Swapping residues in a minibinder against S-adenosylhomocysteine hydrolase

Our target is bacterial S-adenosylhomocysteine hydrolase.

Here is its sequence: MKNSKTLTTRVTERIARKRAKVLIREDFTDLGGYDQVGRILQALVRDGKLIKIGYGLYAKTRISTLNGSTVPAAPLPTLAKEALKRLGVSITPTRAEIDYQQGRSTQVPTGRLIGIQKRFNRKISFKEATINYELNTRQVPY

And here is our starting minibinder: EDKILKEVEDVFLVFYYVFPSPNPKLRKSMENLYNKAEIAPESQRKIILKFMRKIYKEYKKEKQ

Here is the predicted structure of the unmutated complex.
């Protein structure tokens, strides 16, 4: 095994190999010290390789085939749902989603309101988009 | 793989997260169309994609 790779290289390779679009600090505990890994993740954010969507929460980027710009790997609601699942927070339908599914509303629900089964306070946002939560302790998780 | 959904996502991601803050009406319209496209059958997605591209082009015409 080669031992000459830098920590930055090891972190970058780990990110590339992971199928998940969301990365949490736990994904890197075996590679290096918490502060060193943290500085590397922040550098990747500054370089446009990642975006930060919350405390200790990062997401991959990709290059758009439309115009060549760097975009998040998925819309924020999609990334937020993945993050919540990684953190052990069960996702439930919102009341608006249930009403729409059952024909009681014709308004397509916003994706930026996410139903959760237990309290969760970590803010998830990117640019002008912010995720809000609806606590539904009695709903069956997705 | 849903090719149309990938195109829908790509238009949305560029418009919503990369372009300078578009006017609030266009921003709201694009988000609503994306939300509809995400849950729609593929034939309806093609129609929604056309509207999303119209909004994308409208923004570019207003850009200075």
């Amino acid at each position: 095994m080669k031992n000459s790779k830098t920590l930055t290289t090891r972190v970058t390779e780990r990110i590339a190999r992971k199928r998940a679009k969301v990365l949490i600090r736990e994904d890197f505990t075996d590679l290096g010290g918490y502060d060193q890994v943290g500085r590397i993740l922040q550098a990747l954010v500054r370089d446009g390789k990642l975006i930060k969507i919350g405390y200790g929460l990062y997401a991959k980027t990709r290059i758009s085939t439309l115009n060549g710009s760097t975009v998040p790997a998925a819309p924020l609601p999609t990334l937020a749902k993945e993050a919540l699942k990684r953190l052990g927070v069960s996702i439930t339908p919102t009341r608006a989603e249930i009403d729409y599914q059952q024909g009681r509303s014709t308004q397509v629900p916003t994706g930026r309101l996410i139903g959760i089964q237990k309290r969760f306070n970590r803010k998830i946002s990117f640019k002008e988009a912010t995720i809000n939560y609806e606590l539904n302790t009695r709903q069956v998780p997705y | 793989e849903d090719k149309i959904l990938k195109e829908v996502e790509d238009v949305f991601l560029v418009f919503y997260y990369v372009f300078p803050s578009p006017n609030p009406k266009l921003r709201k319209s694009m988000e609503n169309l994306y939300n509809k496209a995400e849950i729609a059958p593929e034939s309806q997605r093609k129609i929604i994609l056309k509207f999303m591209r119209k909004i994308y082009k409208e923004y570019k015409k207003e850009k200075q």

Every structure and every effect on binding here is computed rather than measured, resting on a prediction model's judgment of the interface.

The starting binder is our reference, and the first design gives it the swaps E9Y/Y16M/I39T. Binder E9 forms a salt bridge with target R62 and lies against P75, Y16 grazes target R112 and A129, and I39 rests on target Y100. The calculation disfavors this design. Y9 keeps only the proline contact, and neither M16 nor T39 holds on to the target, so several losses may add up.

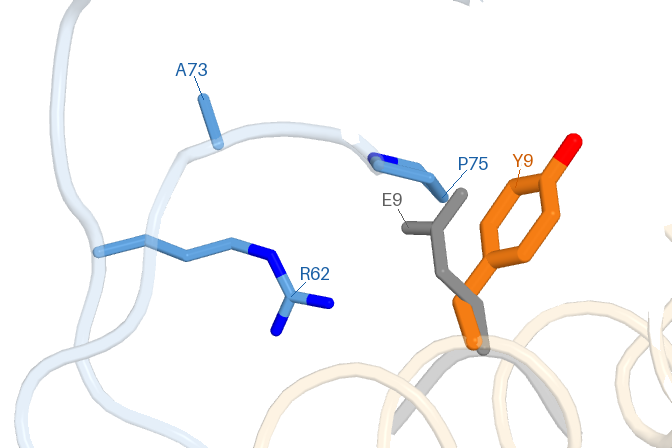
E9Y, with the old side chain gray, the new one orange, and target R62, A73 and P75 blue. The close-ups each come from a single predicted structure, whose polar contacts are dashed; the text counts only contacts that most of the models share.

Next comes R27A/N35R/E38R, in the binder's second helix. The original contacts are all light: R27 with target E128 and A129, N35 with the target loop from V108 to G111, and E38 with target T78. This combination is strongly disfavored. R35 gains a hydrogen bond to the backbone of target P109, but the other two positions disengage, and binder S21 loses its hydrogen bond to E128. The gain apparently cannot cover the losses.

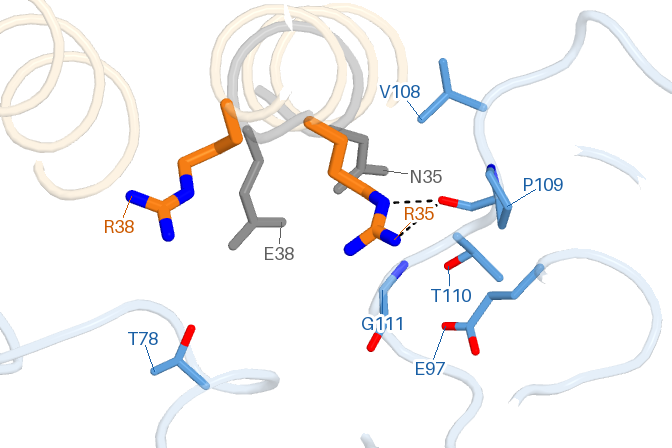
N35R/E38R with target T78, E97 and V108 through G111.

Now take E9I/Y17Q/V18I. Binder E9 pairs with target R62, Y17 nestles among target P72, P75, L76 and F126, and V18 meets target S69. The result is disfavored by the calculation. I9 cannot form the salt bridge, Q17 shifts to target T70 and V71, and I18 only brushes target N67. Taking an aromatic ring away from prolines and a phenylalanine is plausibly part of the cost.

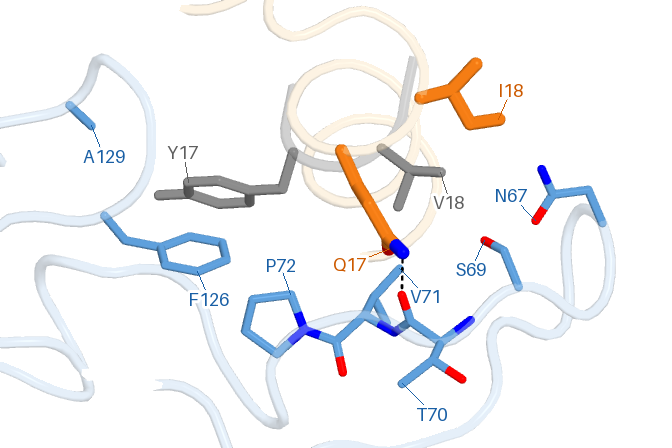
Y17Q/V18I among target N67, S69, T70, V71, P72 and F126.

In E9I/Y34W/E38S, we replace that same glutamate, a tyrosine lying against target P75, and the glutamate that skims target T78. The calculation disfavors the set. W34 keeps the proline contact without adding a partner, I9 hardly reaches target R62, and S38 has no lasting contact. The larger ring seems to offer little in return for the lost charge pair.

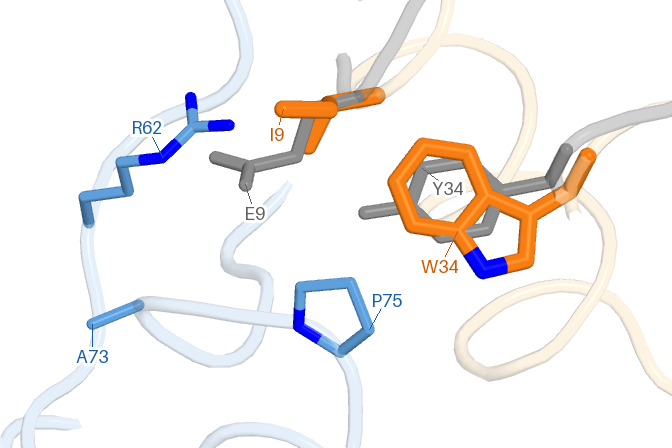
E9I/Y34W beside target R62, A73 and P75.

What about L13N/F19D/E31L? Binder L13 sits against target V71, A74 and P75, F19 grazes target N67, and E31 makes a salt bridge with target R112. This design is heavily disfavored. The model cannot place the binder reliably, so we have no new contacts to read. A polar amide facing a hydrophobic patch and a missing partner for the arginine are both reasonable suspects.

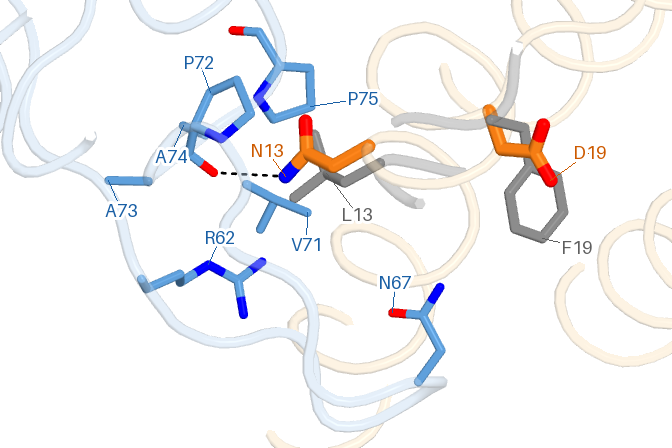
L13N/F19D with target R62, N67 and V71 through P75.

With Y16W/K36P/E38P, we change a lysine resting on target V108, along with Y16 and E38, which lightly touch target R112 and T78 respectively. The calculation strongly disfavors it. P36 contacts target Y100 and V108, W16 stays marginal and P38 disengages, while binder I39 loses target Y100 and E9 loses its salt bridge. Proline lacks the backbone hydrogen that a helix relies on, so two of them may distort the second helix.

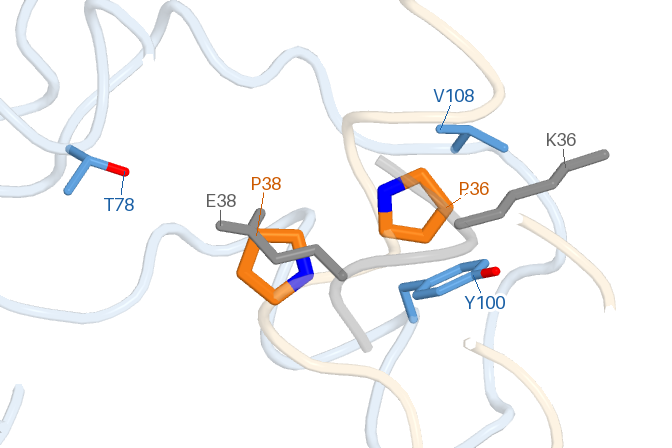
K36P/E38P near target T78, Y100 and V108.

Consider D10M/Y17H/I39V. Binder D10 forms a salt bridge with target R62 and hydrogen bonds with target S64, T65 and the backbone of T65 and L66. Y17 lies by target P72 and F126, and I39 by target Y100. The design comes out disfavored. H17 and V39 retain those neighbors, but M10 merely leans on target R62, S64 and L66. Losing the aspartate's polar network is a likely cost.

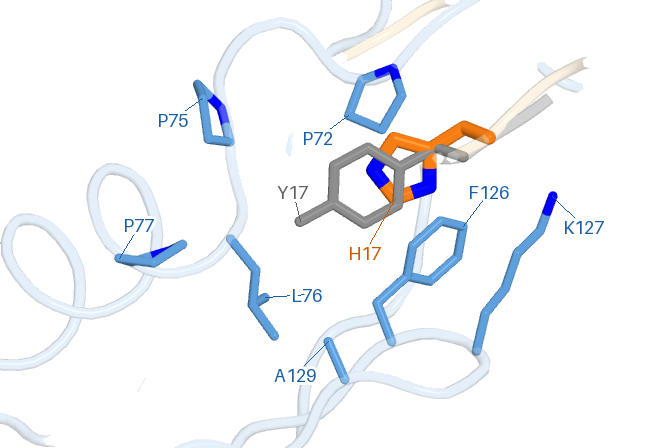
Y17H among target P72, P75, L76, F126 and K127.

We turn to V8A/L26K/R27K. Binder V8 and L26 have no lasting contact with the target, and R27 just reaches target E128 and A129. The calculation favors this design, and it becomes the reference. K27 forms a salt bridge with E128, while A8 and K26 stay off the interface. Binder Y17 trades its hydrogen bond to the target's L76 backbone for one from its own backbone to target K127, and binder S21 releases E128. The new charge pair is an appealing explanation, though we cannot separate the three swaps.

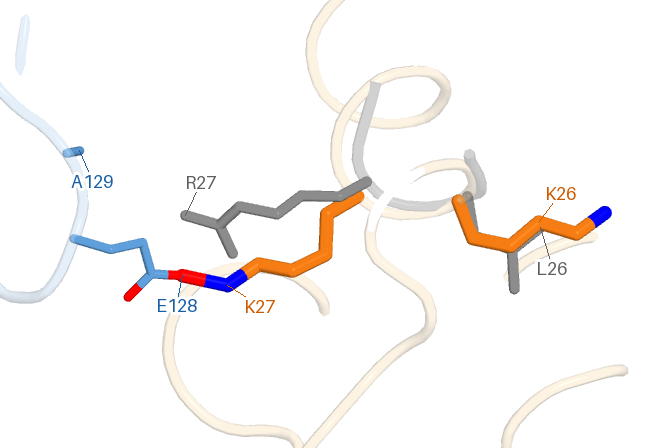
L26K/R27K with target E128 and A129.

On that background we try D10H/Y17F/N35Q. Binder D10 holds its network around target R62, Y17 now contacts target P72, F126 and A129, and N35 skims the loop around target T110. The outcome is strongly disfavored. F17 preserves the ring's contacts and Q35 meets T110, but H10 makes neither the salt bridge nor the hydrogen bonds. That points toward position 10 as the likely problem.

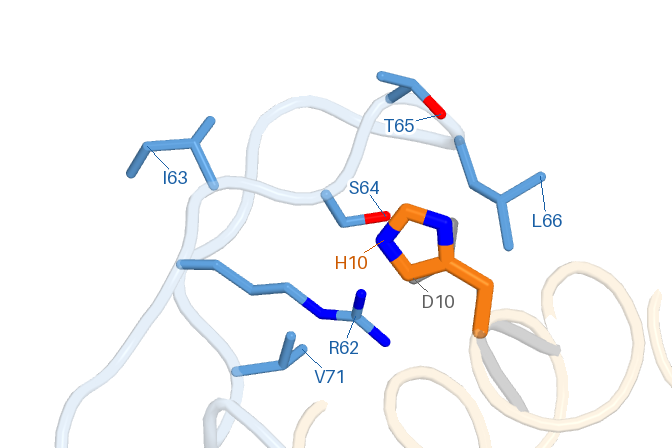
D10H beside target R62, S64, T65 and L66.

The next design is Y16L/K27P/I39V. In the reference, Y16 hydrogen bonds to target R112, K27 pairs with target E128, and I39 touches target Y100. These swaps are disfavored by the calculation. V39 keeps its contact, but L16 and P27 both let go, and binder Y17 loses its backbone bond to target K127. The missing polar contacts probably matter, and proline may also strain the helix.

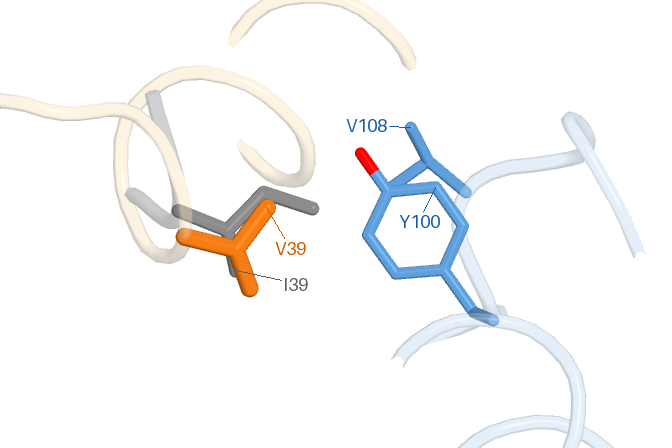
I39V next to target Y100 and V108.

Now look at L13F/E31R/E38Q. Binder L13 occupies the patch around target V71 and P75, E31 pairs with target R112, and E38 grazes target T78. The calculation disfavors this one by a wide margin. R31 puts a positive charge beside R112, presumably turning attraction into repulsion, and Q38 disengages. F13 keeps the leucine's neighbors, but binder D10 loses hydrogen bonds to target S64 and L66, so crowding may contribute.

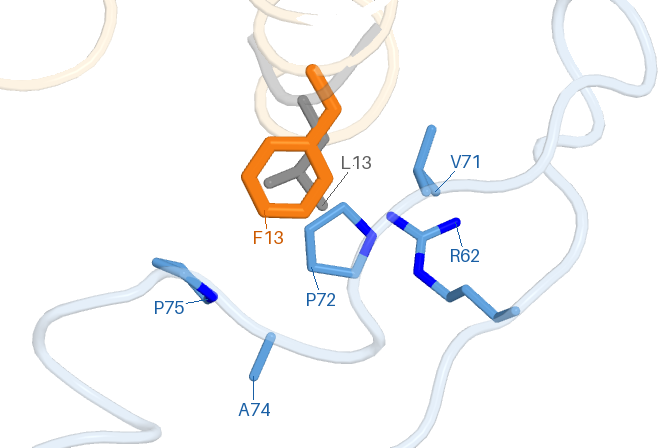
L13F against target R62, V71, P72, A74 and P75.

Then we have Y17F/F19L/S43K. Binder Y17 sits among target P72, F126 and A129, F19 brushes target N67, and S43, in the third helix, has no stable target partner. This design is favored, and we carry all three swaps forward as the reference. F17 keeps those contacts and the backbone bond to target K127, and now also lies against that lysine. L19 remains peripheral and K43 stays off the target. The site seems not to need the tyrosine hydroxyl, but such similar contacts do not clearly explain the gain.

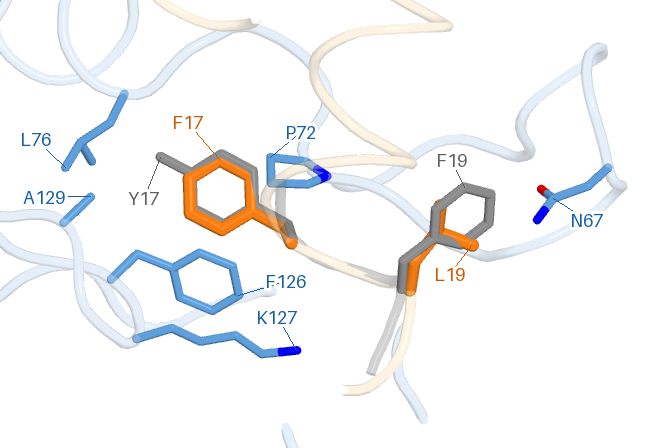
Y17F/F19L with target N67, P72, F126, K127 and A129.

In V18A/K36Q/I39V, the outgoing residues are V18 against target S69, K36 against target V108, and I39 against target Y100 and V108. The calculation is essentially indifferent, so the reference stays. A18 makes only glancing contacts, while Q36 and V39 keep their predecessors' partners. These positions appear to tolerate modest trimming.

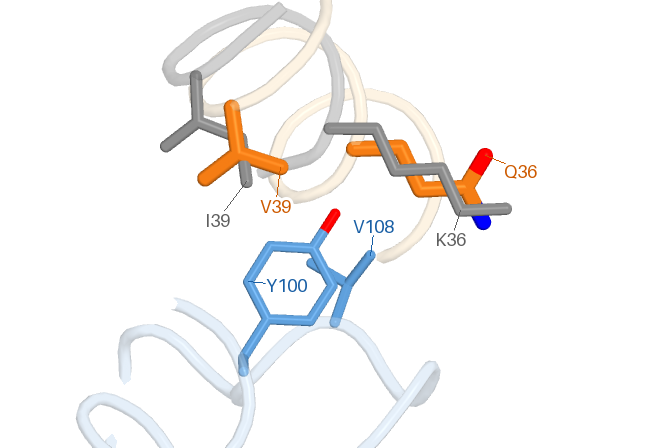
K36Q/I39V beside target Y100 and V108.

Take D10N/Y16E/L19Q. Binder D10 ties target R62 to the neighboring loop, Y16 bonds to target R112 and touches E128, and L19 skims target N67. Here the design is disfavored. E16 gains a salt bridge with R112, but N10 is left with a hydrogen bond to R62, and Q19 loses contact. Asparagine has nearly the shape of aspartate, which suggests that the charged carboxylate is what suits this site.

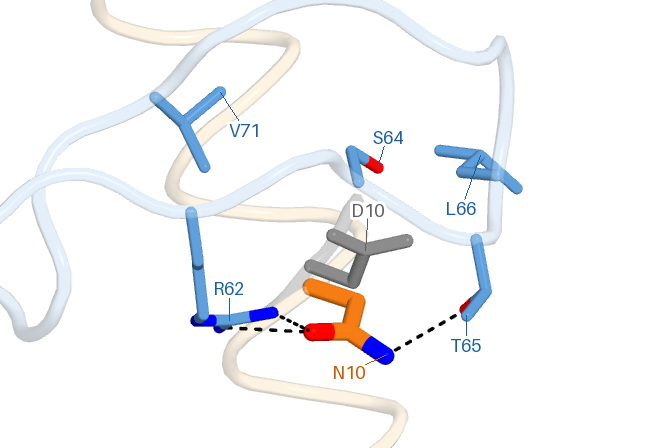
D10N with target R62, S64, T65, L66 and V71.

Next, E9F/Y16K/E31W. In this reference E9 simply lies against target P75, while Y16 and E31 both engage target R112. The calculation strongly disfavors the change. No trustworthy arrangement of the complex emerges, so we can only reason from chemistry: R112 would lose its acidic partner and could face a lysine instead.

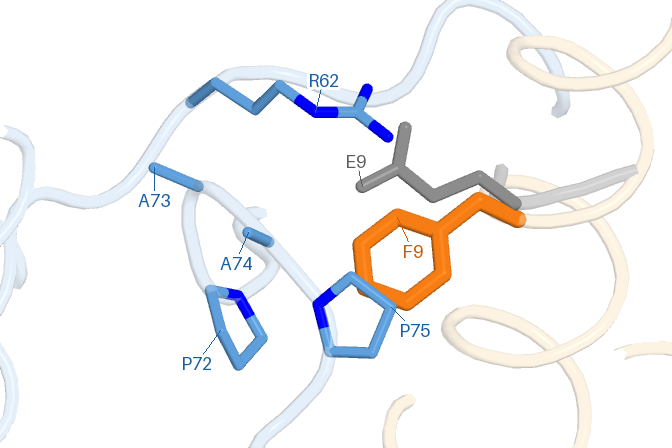
E9F laid onto the earlier design's pose, near target R62 and P72 through P75.

We move to F17M/E31M/N35A. Binder F17 fills the site by target P72 and F126, E31 pairs with target R112, and N35 lightly meets the loop around target T110. This set is sharply disfavored. M17 loses its contact and backbone bond with target K127, M31 touches T110 and R112 without a charge pair, and A35 rests against T110. Flexible, neutral methionine may be a poor substitute for the ring, the acid, or both.

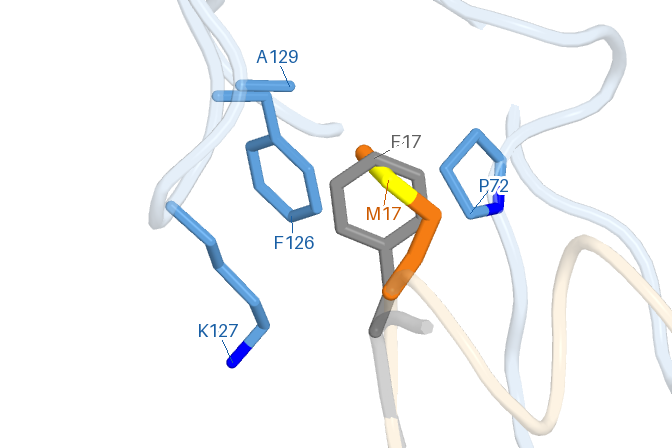
F17M among target P72, F126, K127 and A129.

Now consider L13F/F17L/K27R. Binder L13 contacts target V71, A74 and P75, F17 contacts target P72, F126, K127 and A129, and K27 pairs with target E128. The design is strongly disfavored by the calculation. R27 keeps the salt bridge, but L17 loses A129 and the backbone bond to K127. F13 adds target P72, yet binder D10 again loses hydrogen bonds to target S64 and L66. That repetition suggests a bulky residue at 13 disturbs the aspartate's fit.

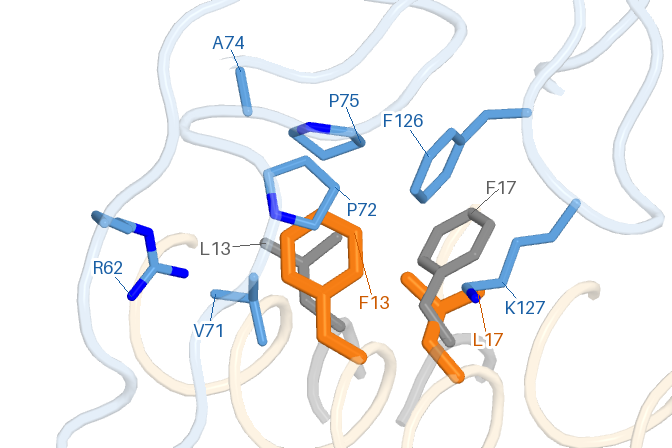
L13F/F17L with target V71, P72, A74, P75, F126 and K127.

With D10N/F12Y/N35Y, we replace the aspartate at target R62, a phenylalanine against target P75, and the asparagine that grazes the loop around target T110. The calculation disfavors the result. Y12 keeps the proline contact and Y35 settles against target T110 and G111, but N10 again manages only a hydrogen bond to R62. The added contact probably fails to repay the lost network.

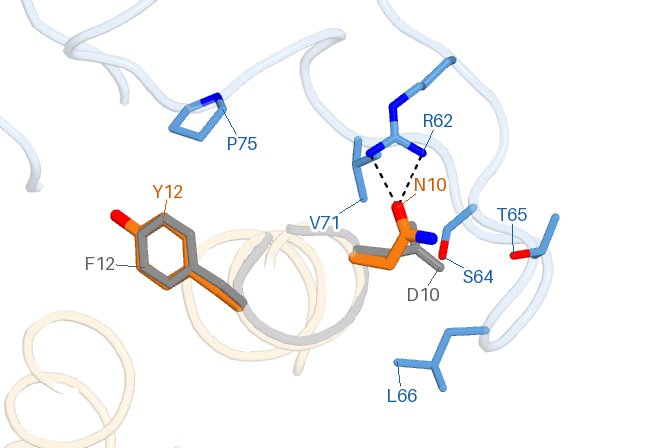
D10N/F12Y beside target R62, S64, T65, L66 and P75.

The best design overall therefore combines V8A/L26K/R27K with Y17F/F19L/S43K. The calculation favors it over the start, and its interface is predicted with confidence.

Its sequence is: EDKILKEAEDVFLVFYFVLPSPNPKKKKSMENLYNKAEIAPEKQRKIILKFMRKIYKEYKKEKQ

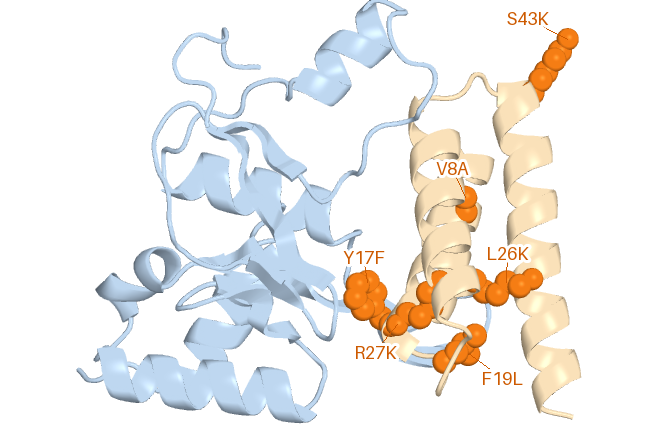
The final complex, with the target pale blue, the binder pale orange, and side chains that differ from the start as orange spheres.

So what does this target want from a binder? Our swaps always come in groups, so each lesson is an inference. Along the binder's first helix, the predictions favor aspartate at 10 for target R62 and S64 through L66, leucine at 13 for target V71, A74 and P75, and an aromatic ring at 17, phenylalanine in the best design, for target P72 and F126. Tyrosine at 16 adds a hydrogen bond to target R112.

On the second helix, they favor complementary charges, with lysine at 27 for target E128 and glutamate at 31 for target R112. Around these, binder E9, F12 and Y34 surround target P75, and binder V11, V14 and Y56 cover target L66. Binder positions 18, 36 and 39 appear to allow some latitude.

The predictions disfavor designs that remove the acid at 9, 10 or 31, make 13 polar or bulkier, take the ring from 17, or put proline into the second helix. Extra contact from position 35 does not rescue any design that has it.